# Editing a nanobody against a small helical target

The target is a Patescibacteria protein annotated as containing a Plasmodium falciparum erythrocyte membrane protein-1 N-terminal segment domain. The site is a methionine-rich helical surface beside a loop carrying an aspartate.

Target sequence: MSFFKNFLMKKLLKSKMKDIPEAEQEKMLNAIEKNPDFFQNIASEVQAKMKEGKDQMTATMEVMQKHQDELKKIMNN

Starting nanobody: QVQLVETGGGLVQPGGSLRLSCTASGFTFSDYGMNWVRQAPGKGLEWLSRISRDGSTIKYADSVKGRFTISRDNAKNTLYLQMNSLQPDDTAVYFCARFPTVGDGPIIPESSWGQGTQVTVSS

The predicted pose of the binder on its target:
């Protein structure tokens, strides 16, 4: 199950976005809320890379970089 | 505008040590967690280490645990990576990076990476 699927998890996700300012946390949460299918696809691709043996941080970086152009559009609206 | 500038790379022999520095500008450095990432020739990106904004939480990839030490000096807007016991497999371009995480997964904005510094470990 993708952690991006459940809107009720917004407060939990915000608490896990340590080490960035509050305003940026809110911007990210709004992007996830407005684009749940995009972020669900991100989570699925990360899981697939982790199954191939990559650590979670490396897998996520690769997937996010692959989708960088769409992420920029989503974050800048 | 966010700028991250890595220095301290170079050529070392196996078993040697290097200390990398990353100087940050254009943002409030002490508000952000920071990361080191490397890219070996012909390979993808490899995350190495992360340090929380106040330095209280540190995480390492298994491949560097025990050999590399991340640290930061928020008064100097500088991130450090002490690399000991270097081996040829550590040859790569090393980047400092600012990116937020959700749990253990990064979310990477475009302008959060430096240009990198080359580390070459060769006998």
């Amino acid at each position: 199950m993708s952690f991006f699927k459940n809107f009720l998890m917004k407060k939990l996700l915000k608490s896990k976005m340590k080490d960035i300012p509050e305003a940026e946390q809110e911007k990210m949460l709004n992007a996830i809320e407005k684009n749940p299918d995009f972020f669900q696809n991100i989570a699925s691709e990360v899981q697939a890379k982790m199954k191939e043996g990559k650590d979670q941080m490396t897998a996520t970086m690769e997937v996010m970089q692959k989708h960088q152009d769409e992420l920029k559009k989503i974050m800048n609206n | 505008q966010v700028q991250l500038v890595e220095t301290g790379g170079g050529l070392v022999q196996p078993g040697g040590s290097l200390r990398l520095s990353c100087t940050a500008s254009g943002f409030t450095f002490s508000d952000y967690g920071m990361n080191w990432v490397r890219q070996a020739p012909g390979k993808g990106l490899e995350w190495l280490s992360r340090i929380s904004r106040d330095g209280s939480t540190i995480k390492y990839a298994d491949s560097v645990k025990g050999r590399f030490t991340i640290s930061r000096d928020n008064a100097k807007n500088t991130l450090y990576l002490q690399m000991n016991s270097l081996q040829p497999d550590d040859t790569a371009v090393y980047f400092c990076a600012r990116f937020p995480t959700v749990g253990d997964g990064p979310i990477i904005p475009e302008s959060s990476w430096g240009q990198g510094t080359q580390v070459t470990v060769s006998s």

Numbering runs sequentially along each chain, without an antibody scheme. Edited residues are always the binder's, and the residues they touch are the target's. Every structure and outcome here comes from computation, with nothing measured at the bench.

## 1. Positions 102, 105 and 106

This variant puts isoleucine in place of Val102, asparagine in place of Gly105 and phenylalanine in place of Pro106, all in the CDR3 loop. The valine touches Met17, and the proline rests on Met57, Thr60 and Met61. The complex is predicted to be about as stable as before. Ile102 adds Leu13 and Lys16 while Phe106 makes little contact, so gain and loss may cancel.

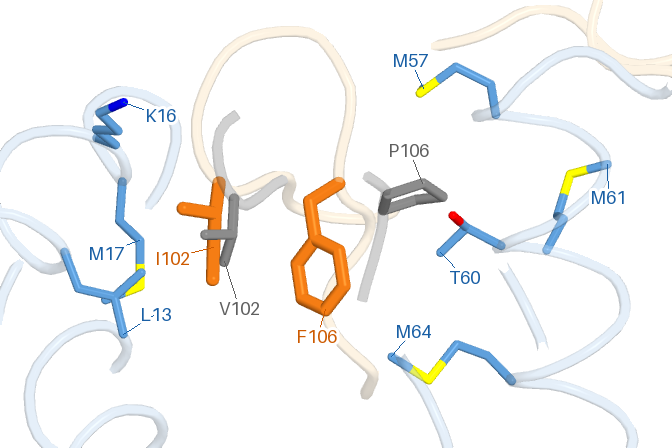
Edits to Ile102 and Phe106 near target Met17 and Met57, with old side chains gray, new ones orange and target residues blue. In every panel, a dashed line is a polar contact in that particular model; the discussion ignores those that don't recur across predictions.

## 2. Positions 31, 35 and 99

Valines go in place of Asp31 and Asn35, and tryptophan in place of Phe99. Asp31 touches Pro21, while Phe99 lies against Met57 and Met61. Modelled binding comes out weaker than for the working design, still the starting sequence. No reliable pose emerges, though tryptophan may be too bulky here.

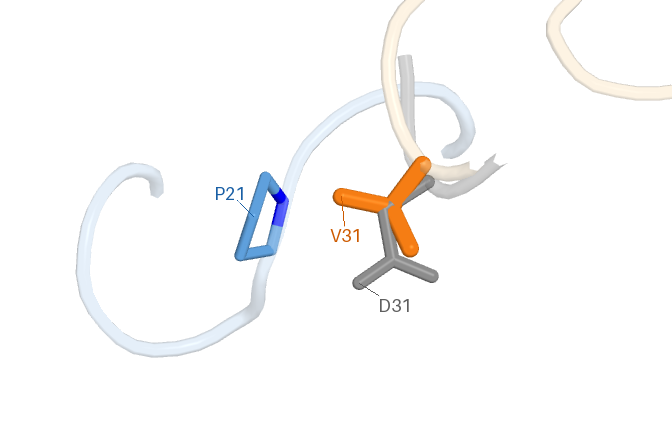
Valine in place of Asp31, beside target Pro21.

## 3. Positions 33, 100 and 106

Alanines go in place of Gly33 and Pro106, and aspartate in place of Pro100. Gly33 shares a backbone hydrogen bond with Asp19, and Pro100 touches Ile20. The prediction classes this set as affinity-neutral. Binder Ile107 gains Phe39 and Ile42, perhaps offset by Asp100 approaching the like-charged Glu24, which loses its hydrogen bond to binder Tyr32.

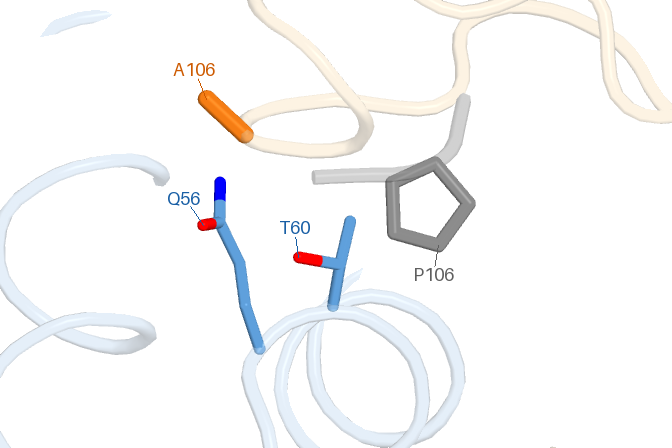
Alanine in place of Pro106 near target Gln56 and Thr60, with the old binder laid onto the new pose.

## 4. Positions 52 and 53

In CDR2, arginine goes in place of Ser52 and tyrosine in place of Arg53. The serine grazes Asp19, which Arg53 holds through packing and a backbone hydrogen bond. The model suggests lower affinity and cannot place the binder with confidence. A disturbed grip on the target's loop is one possible cause.

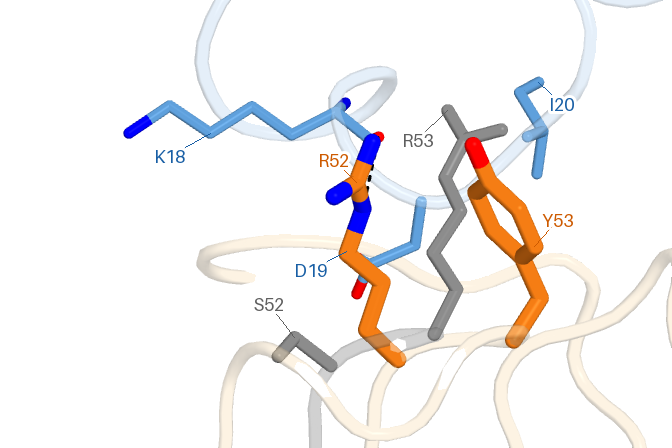
Edits to Arg52 and Tyr53, near target Lys18, Asp19 and Ile20.

## 5. Positions 35, 53 and 106

Next come aspartate in place of Asn35, glutamate in place of Arg53 and asparagine in place of Pro106. Asn35 only brushes Met57, which the proline packs against. This variant is expected to bind far less avidly than the working design. Its pose is uncertain, but the added negative charge could repel target Asp19.

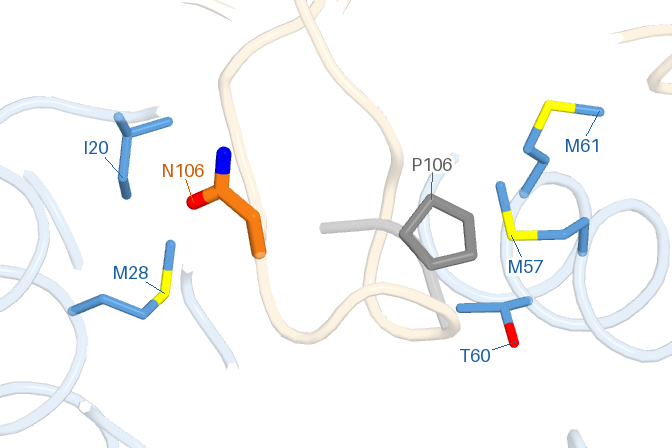
Asparagine in place of Pro106, laid onto the earlier pose near target Met57, Thr60 and Met61.

## 6. Positions 32, 33 and 105

Methionine goes in place of Tyr32, aspartate in place of Gly33 and serine in place of Gly105. The tyrosine lies against Ile20 and Pro21 and hydrogen-bonds to Glu24. With these edits, the complex is expected to be less stable. No dependable structure results; losing the ring or adding an acid beside target Asp19 might be responsible.

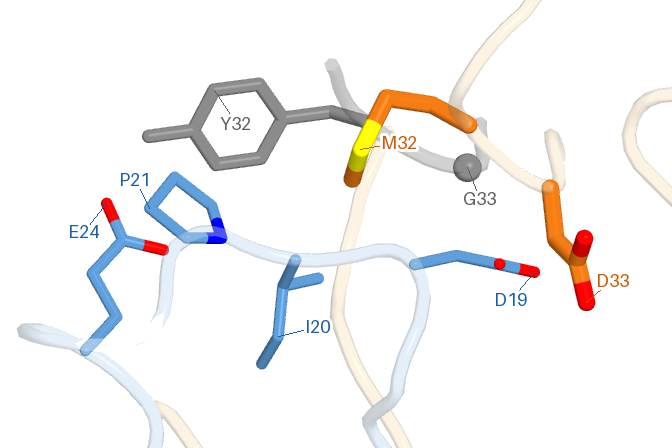
Edits to Met32 and Asp33, near target Asp19, Pro21 and Glu24.

## 7. Positions 101 and 105

Glutamate in place of Thr101 and tyrosine in place of Gly105 alter two residues that only skim the target. Computed binding comes out about equal to the working design's. Tyr105 meets Gln56 and binder Glu110 forms a salt bridge with Lys27, but these contacts apparently add little.

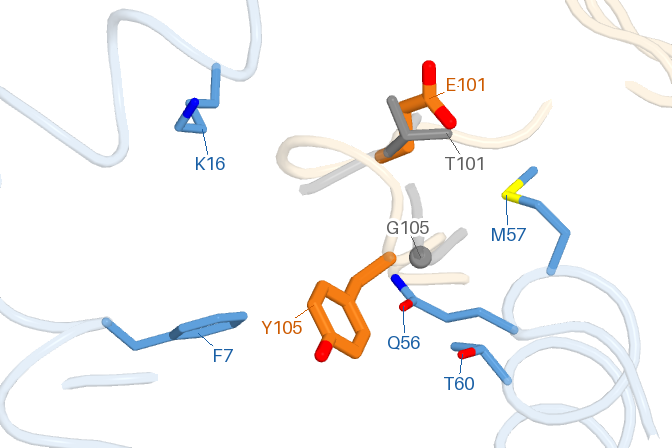
Edits to Glu101 and Tyr105, near target Lys16, Gln56 and Met57.

## 8. Positions 31, 52 and 108

Methionines go in place of Asp31 and Ile108, which touch Pro21 and Met61 respectively, and glutamate in place of Ser52. The predicted effect on affinity is neutral. Met108 picks up Met64 as binder Ile107 loses it, possibly an even trade. Glu52 sits near the like-charged Asp19 without an evident net cost.

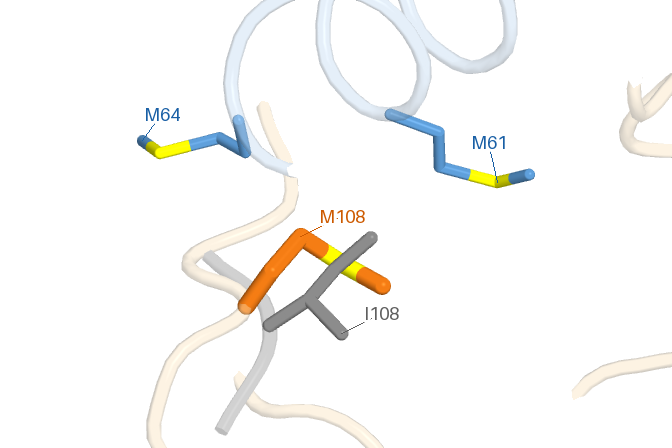
Methionine in place of Ile108, beside target Met61 and Met64.

## 9. Positions 35, 53 and 103

This variant has aspartate in place of Asn35, serine in place of Arg53 and arginine in place of Gly103. Of the old residues, only Arg53 makes firm contact, with Asp19. The model suggests that affinity falls, and it finds no convincing pose. Serine may be too short to replace the arginine's packing.

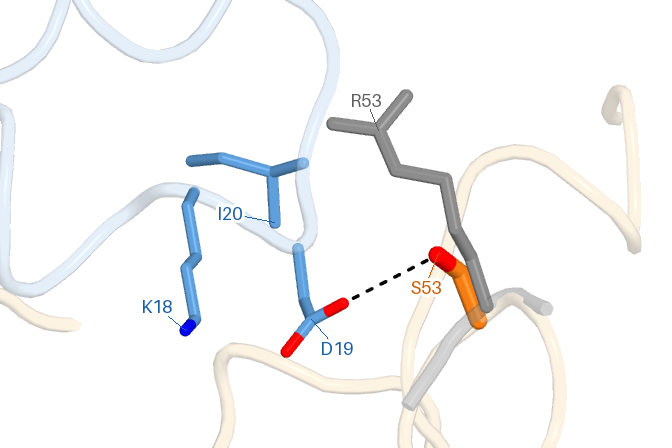
Serine in place of Arg53, near target Lys18, Asp19 and Ile20.

## 10. Positions 58 and 106

Threonine goes in place of Ile58, which has no lasting target contact, and alanine in place of Pro106, which rests on Met57, Thr60 and Met61. The variant is predicted to bind more avidly, and it becomes the working design.

Ala106 keeps only Thr60, but binder Pro100 gains Met28, and binder Glu110 pairs with Lys27 while nearing Glu24. Removing a rigid proline may let CDR3 settle differently. However, variant 3 included the same alanine without a net gain, and neither edit is tested alone.

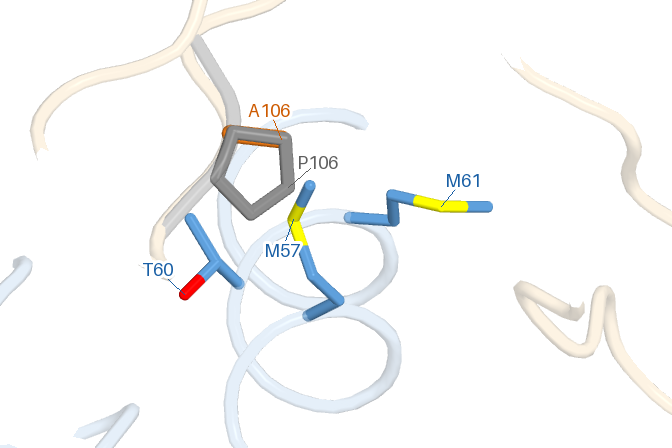
Alanine in place of Pro106, near target Met57, Thr60 and Met61.

## 11. Positions 31, 108 and 109

Arginine goes in place of Asp31, aspartate in place of Ile108 and alanine in place of Pro109. Ile108 now covers Met61 and Met64, and Pro109 covers Leu71 and Met75. The resulting complex is predicted to be less stable. Asp108 forms a salt bridge with Lys72, but the pose shifts and binder Pro100 and Thr101 lose their packing, which probably matters more.

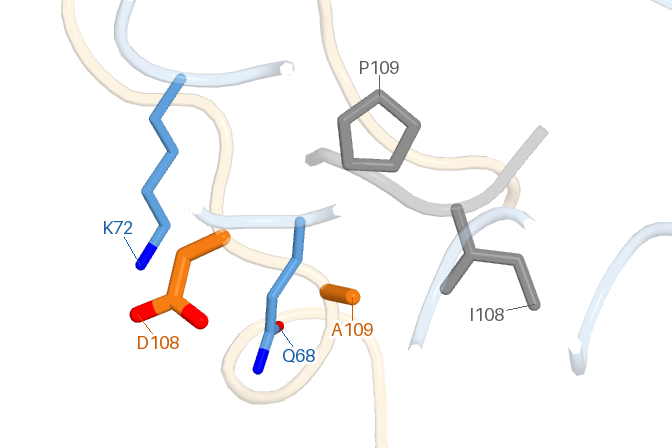
Edits to Asp108 and Ala109 near target Gln68 and Lys72, with the old binder laid onto the new pose.

## 12. Positions 32, 53 and 101

Leucine goes in place of Tyr32, lysine in place of Arg53 and isoleucine in place of Thr101. The tyrosine hydrogen-bonds to Glu24, the arginine to Asp19 and the Lys18 backbone, and the threonine touches Met57. Predicted binding comes out far weaker, with no trustworthy pose. Retaining hydrophobicity at 32 and charge at 53 may be insufficient without the original hydrogen-bonding groups.

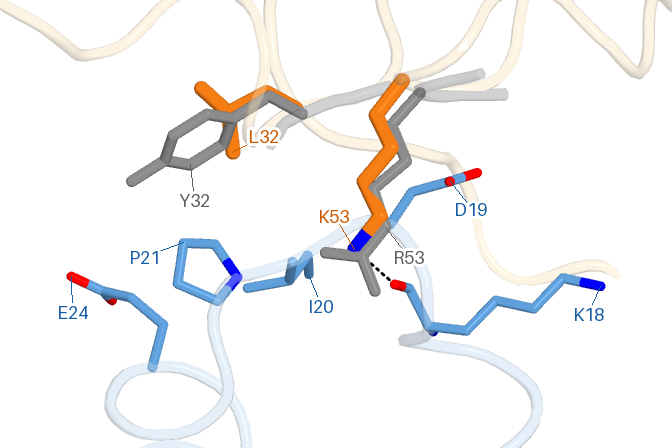
Edits to Leu32 and Lys53, near target Lys18, Asp19 and Glu24.

## 13. Positions 33 and 109

Alanine goes in place of Gly33, the backbone partner of Asp19, and phenylalanine in place of Pro109, which touches Leu71 and Met75. The pair is computed to reduce affinity. Phe109 trades Leu71 for Met28, while Ala33 loses steady contact and binder Tyr32 and Arg53 lose part of their hold. Since variant 3 tolerated Ala33, the large ring may contribute.

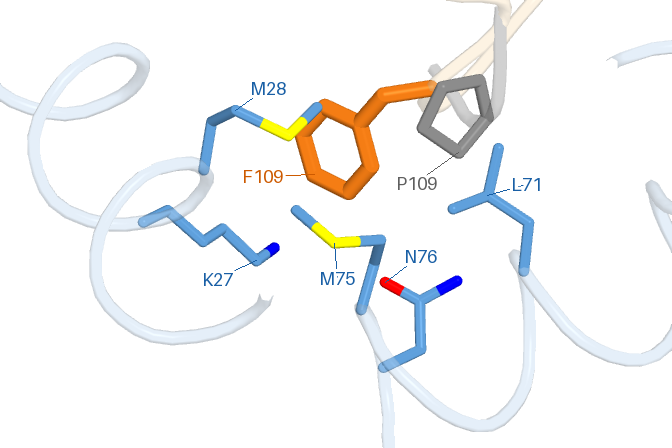
Phenylalanine in place of Pro109, near target Met28, Leu71 and Met75.

## 14. Positions 102, 105 and 109

Isoleucine goes in place of Val102, asparagine in place of Gly105 and alanine in place of Pro109. The valine touches Met17, while the glycine hardly reaches the target. The model suggests higher affinity, so all three edits join the working design.

Asn105 hydrogen-bonds to Gln56 and Thr60, Ile102 keeps Met17, and Ala109 keeps Leu71. An amide plausibly suits this polar patch. It made no such bonds in variant 1, perhaps because its neighbour there was the bulky Phe106.

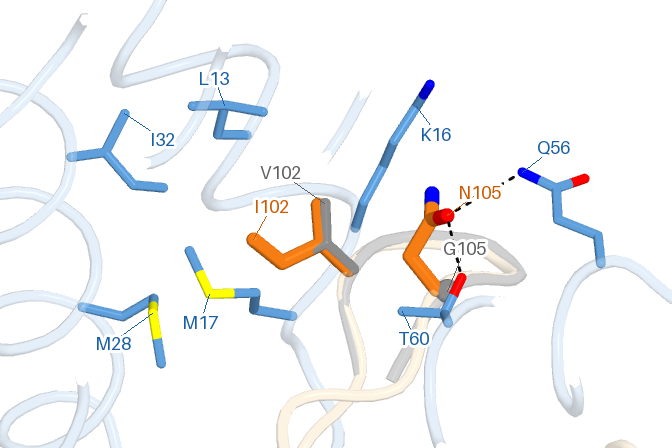
Edits to Ile102 and Asn105, near target Met17, Gln56 and Thr60.

## 15. Positions 31, 108 and 111

Arginine goes in place of Asp31, aspartate in place of Ile108 and proline in place of Ser111. Only the isoleucine is firmly engaged, on Met61 and Met64. This variant is expected to bind less avidly than the working design. Arg31 meets Pro21, Asp108 makes only glancing contacts, and Pro111 has no steady partner. The lost methionine packing may go uncompensated in this combination.

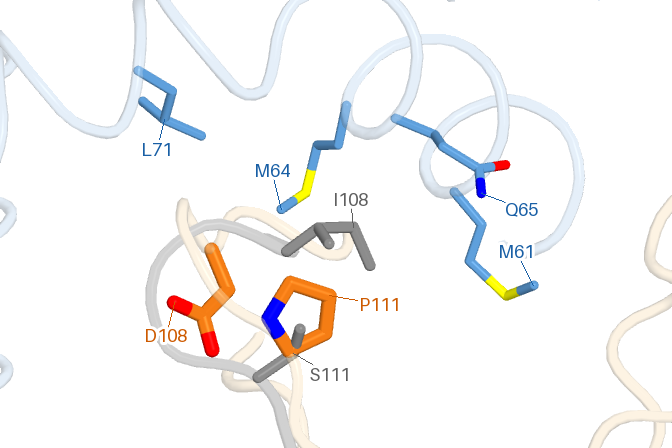
Edits to Asp108 and Pro111, near target Met61, Met64 and Leu71.

## 16. Positions 33 and 109

Alanine goes in place of Gly33, still bonded to Asp19, and phenylalanine in place of Ala109, which touches Leu71. The complex is expected to be far less stable. Phe109 reaches Met28, Leu71 and Met75, yet the backbone bond at 33 disappears and binder Tyr32 loses packing on Ile20 and Glu24. As in variant 13, the pair seems to loosen CDR1's hold.

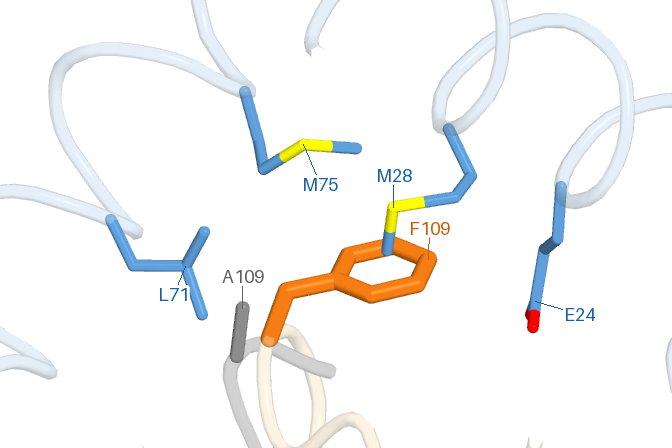
Phenylalanine in place of Ala109, near target Met28, Leu71 and Met75.

## 17. Positions 100, 108 and 111

Threonine goes in place of Pro100, aspartate in place of Ile108 and proline in place of Ser111. Pro100 touches Ile20, and Ile108 covers Met61 and Met64. The set is predicted to enhance affinity and is carried forward.

Thr100 keeps Ile20 and Asp108 only grazes Leu71, but binder Ala106 and Ala109 gain backbone hydrogen bonds to Thr60 and Gln68 respectively. Variant 15 shared two of these edits, so the difference lies in gaining Thr100, keeping Asp31, or both. Replacing the proline may free the loop to make those bonds.

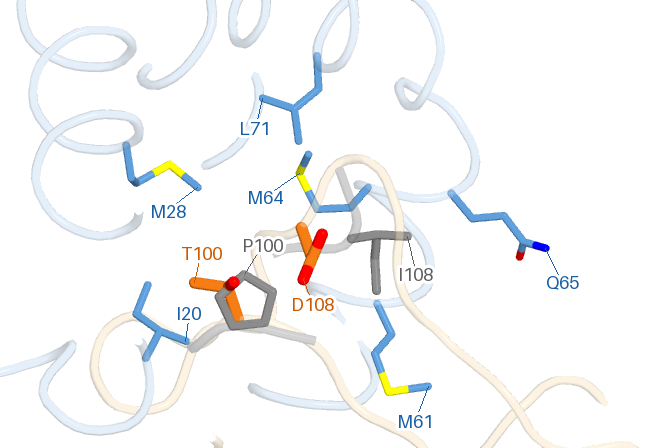
Edits to Thr100 and Asp108, near target Ile20, Met61 and Leu71.

## The resulting design

Variant 17, which includes the edits from variants 10 and 14, is the best overall. It is predicted to bind far better than the start, with a confidently modelled interface.

Final sequence: QVQLVETGGGLVQPGGSLRLSCTASGFTFSDYGMNWVRQAPGKGLEWLSRISRDGSTTKYADSVKGRFTISRDNAKNTLYLQMNSLQPDDTAVYFCARFTTIGDNAIDAEPSWGQGTQVTVSS

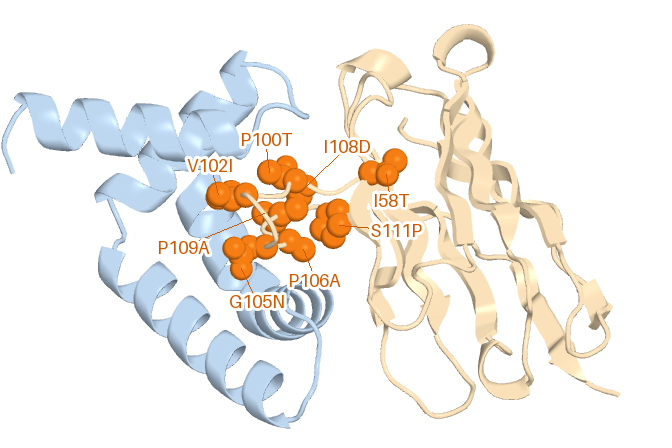
The whole final complex, with the target pale blue, the binder pale orange and side chains that differ from the start as orange spheres.

## What this target wants

At the target's Asp19 loop, the predictions favor keeping the binder's aromatic Tyr32, small Gly33, salt-bridging Arg50 and hydrogen-bonding Arg53. Over target Met57 and Met61, they favor hydrophobic cover from binder Val37, Leu45, Trp47 and Phe99, although the first three are never varied.

In CDR3, the favored combination has isoleucines at 102 and 107 against methionines, an amide at 105 for the polar patch, and threonine or alanine replacing the prolines at 100, 106 and 109. These edits come in groups, so their individual worth remains uncertain.

The predictions argue against replacing Tyr32 or Arg53, pairing Ala33 with Phe109, or pairing Arg31 with Asp108. Extra packing on the target's helices does not appear to repay a loosened hold on its loop.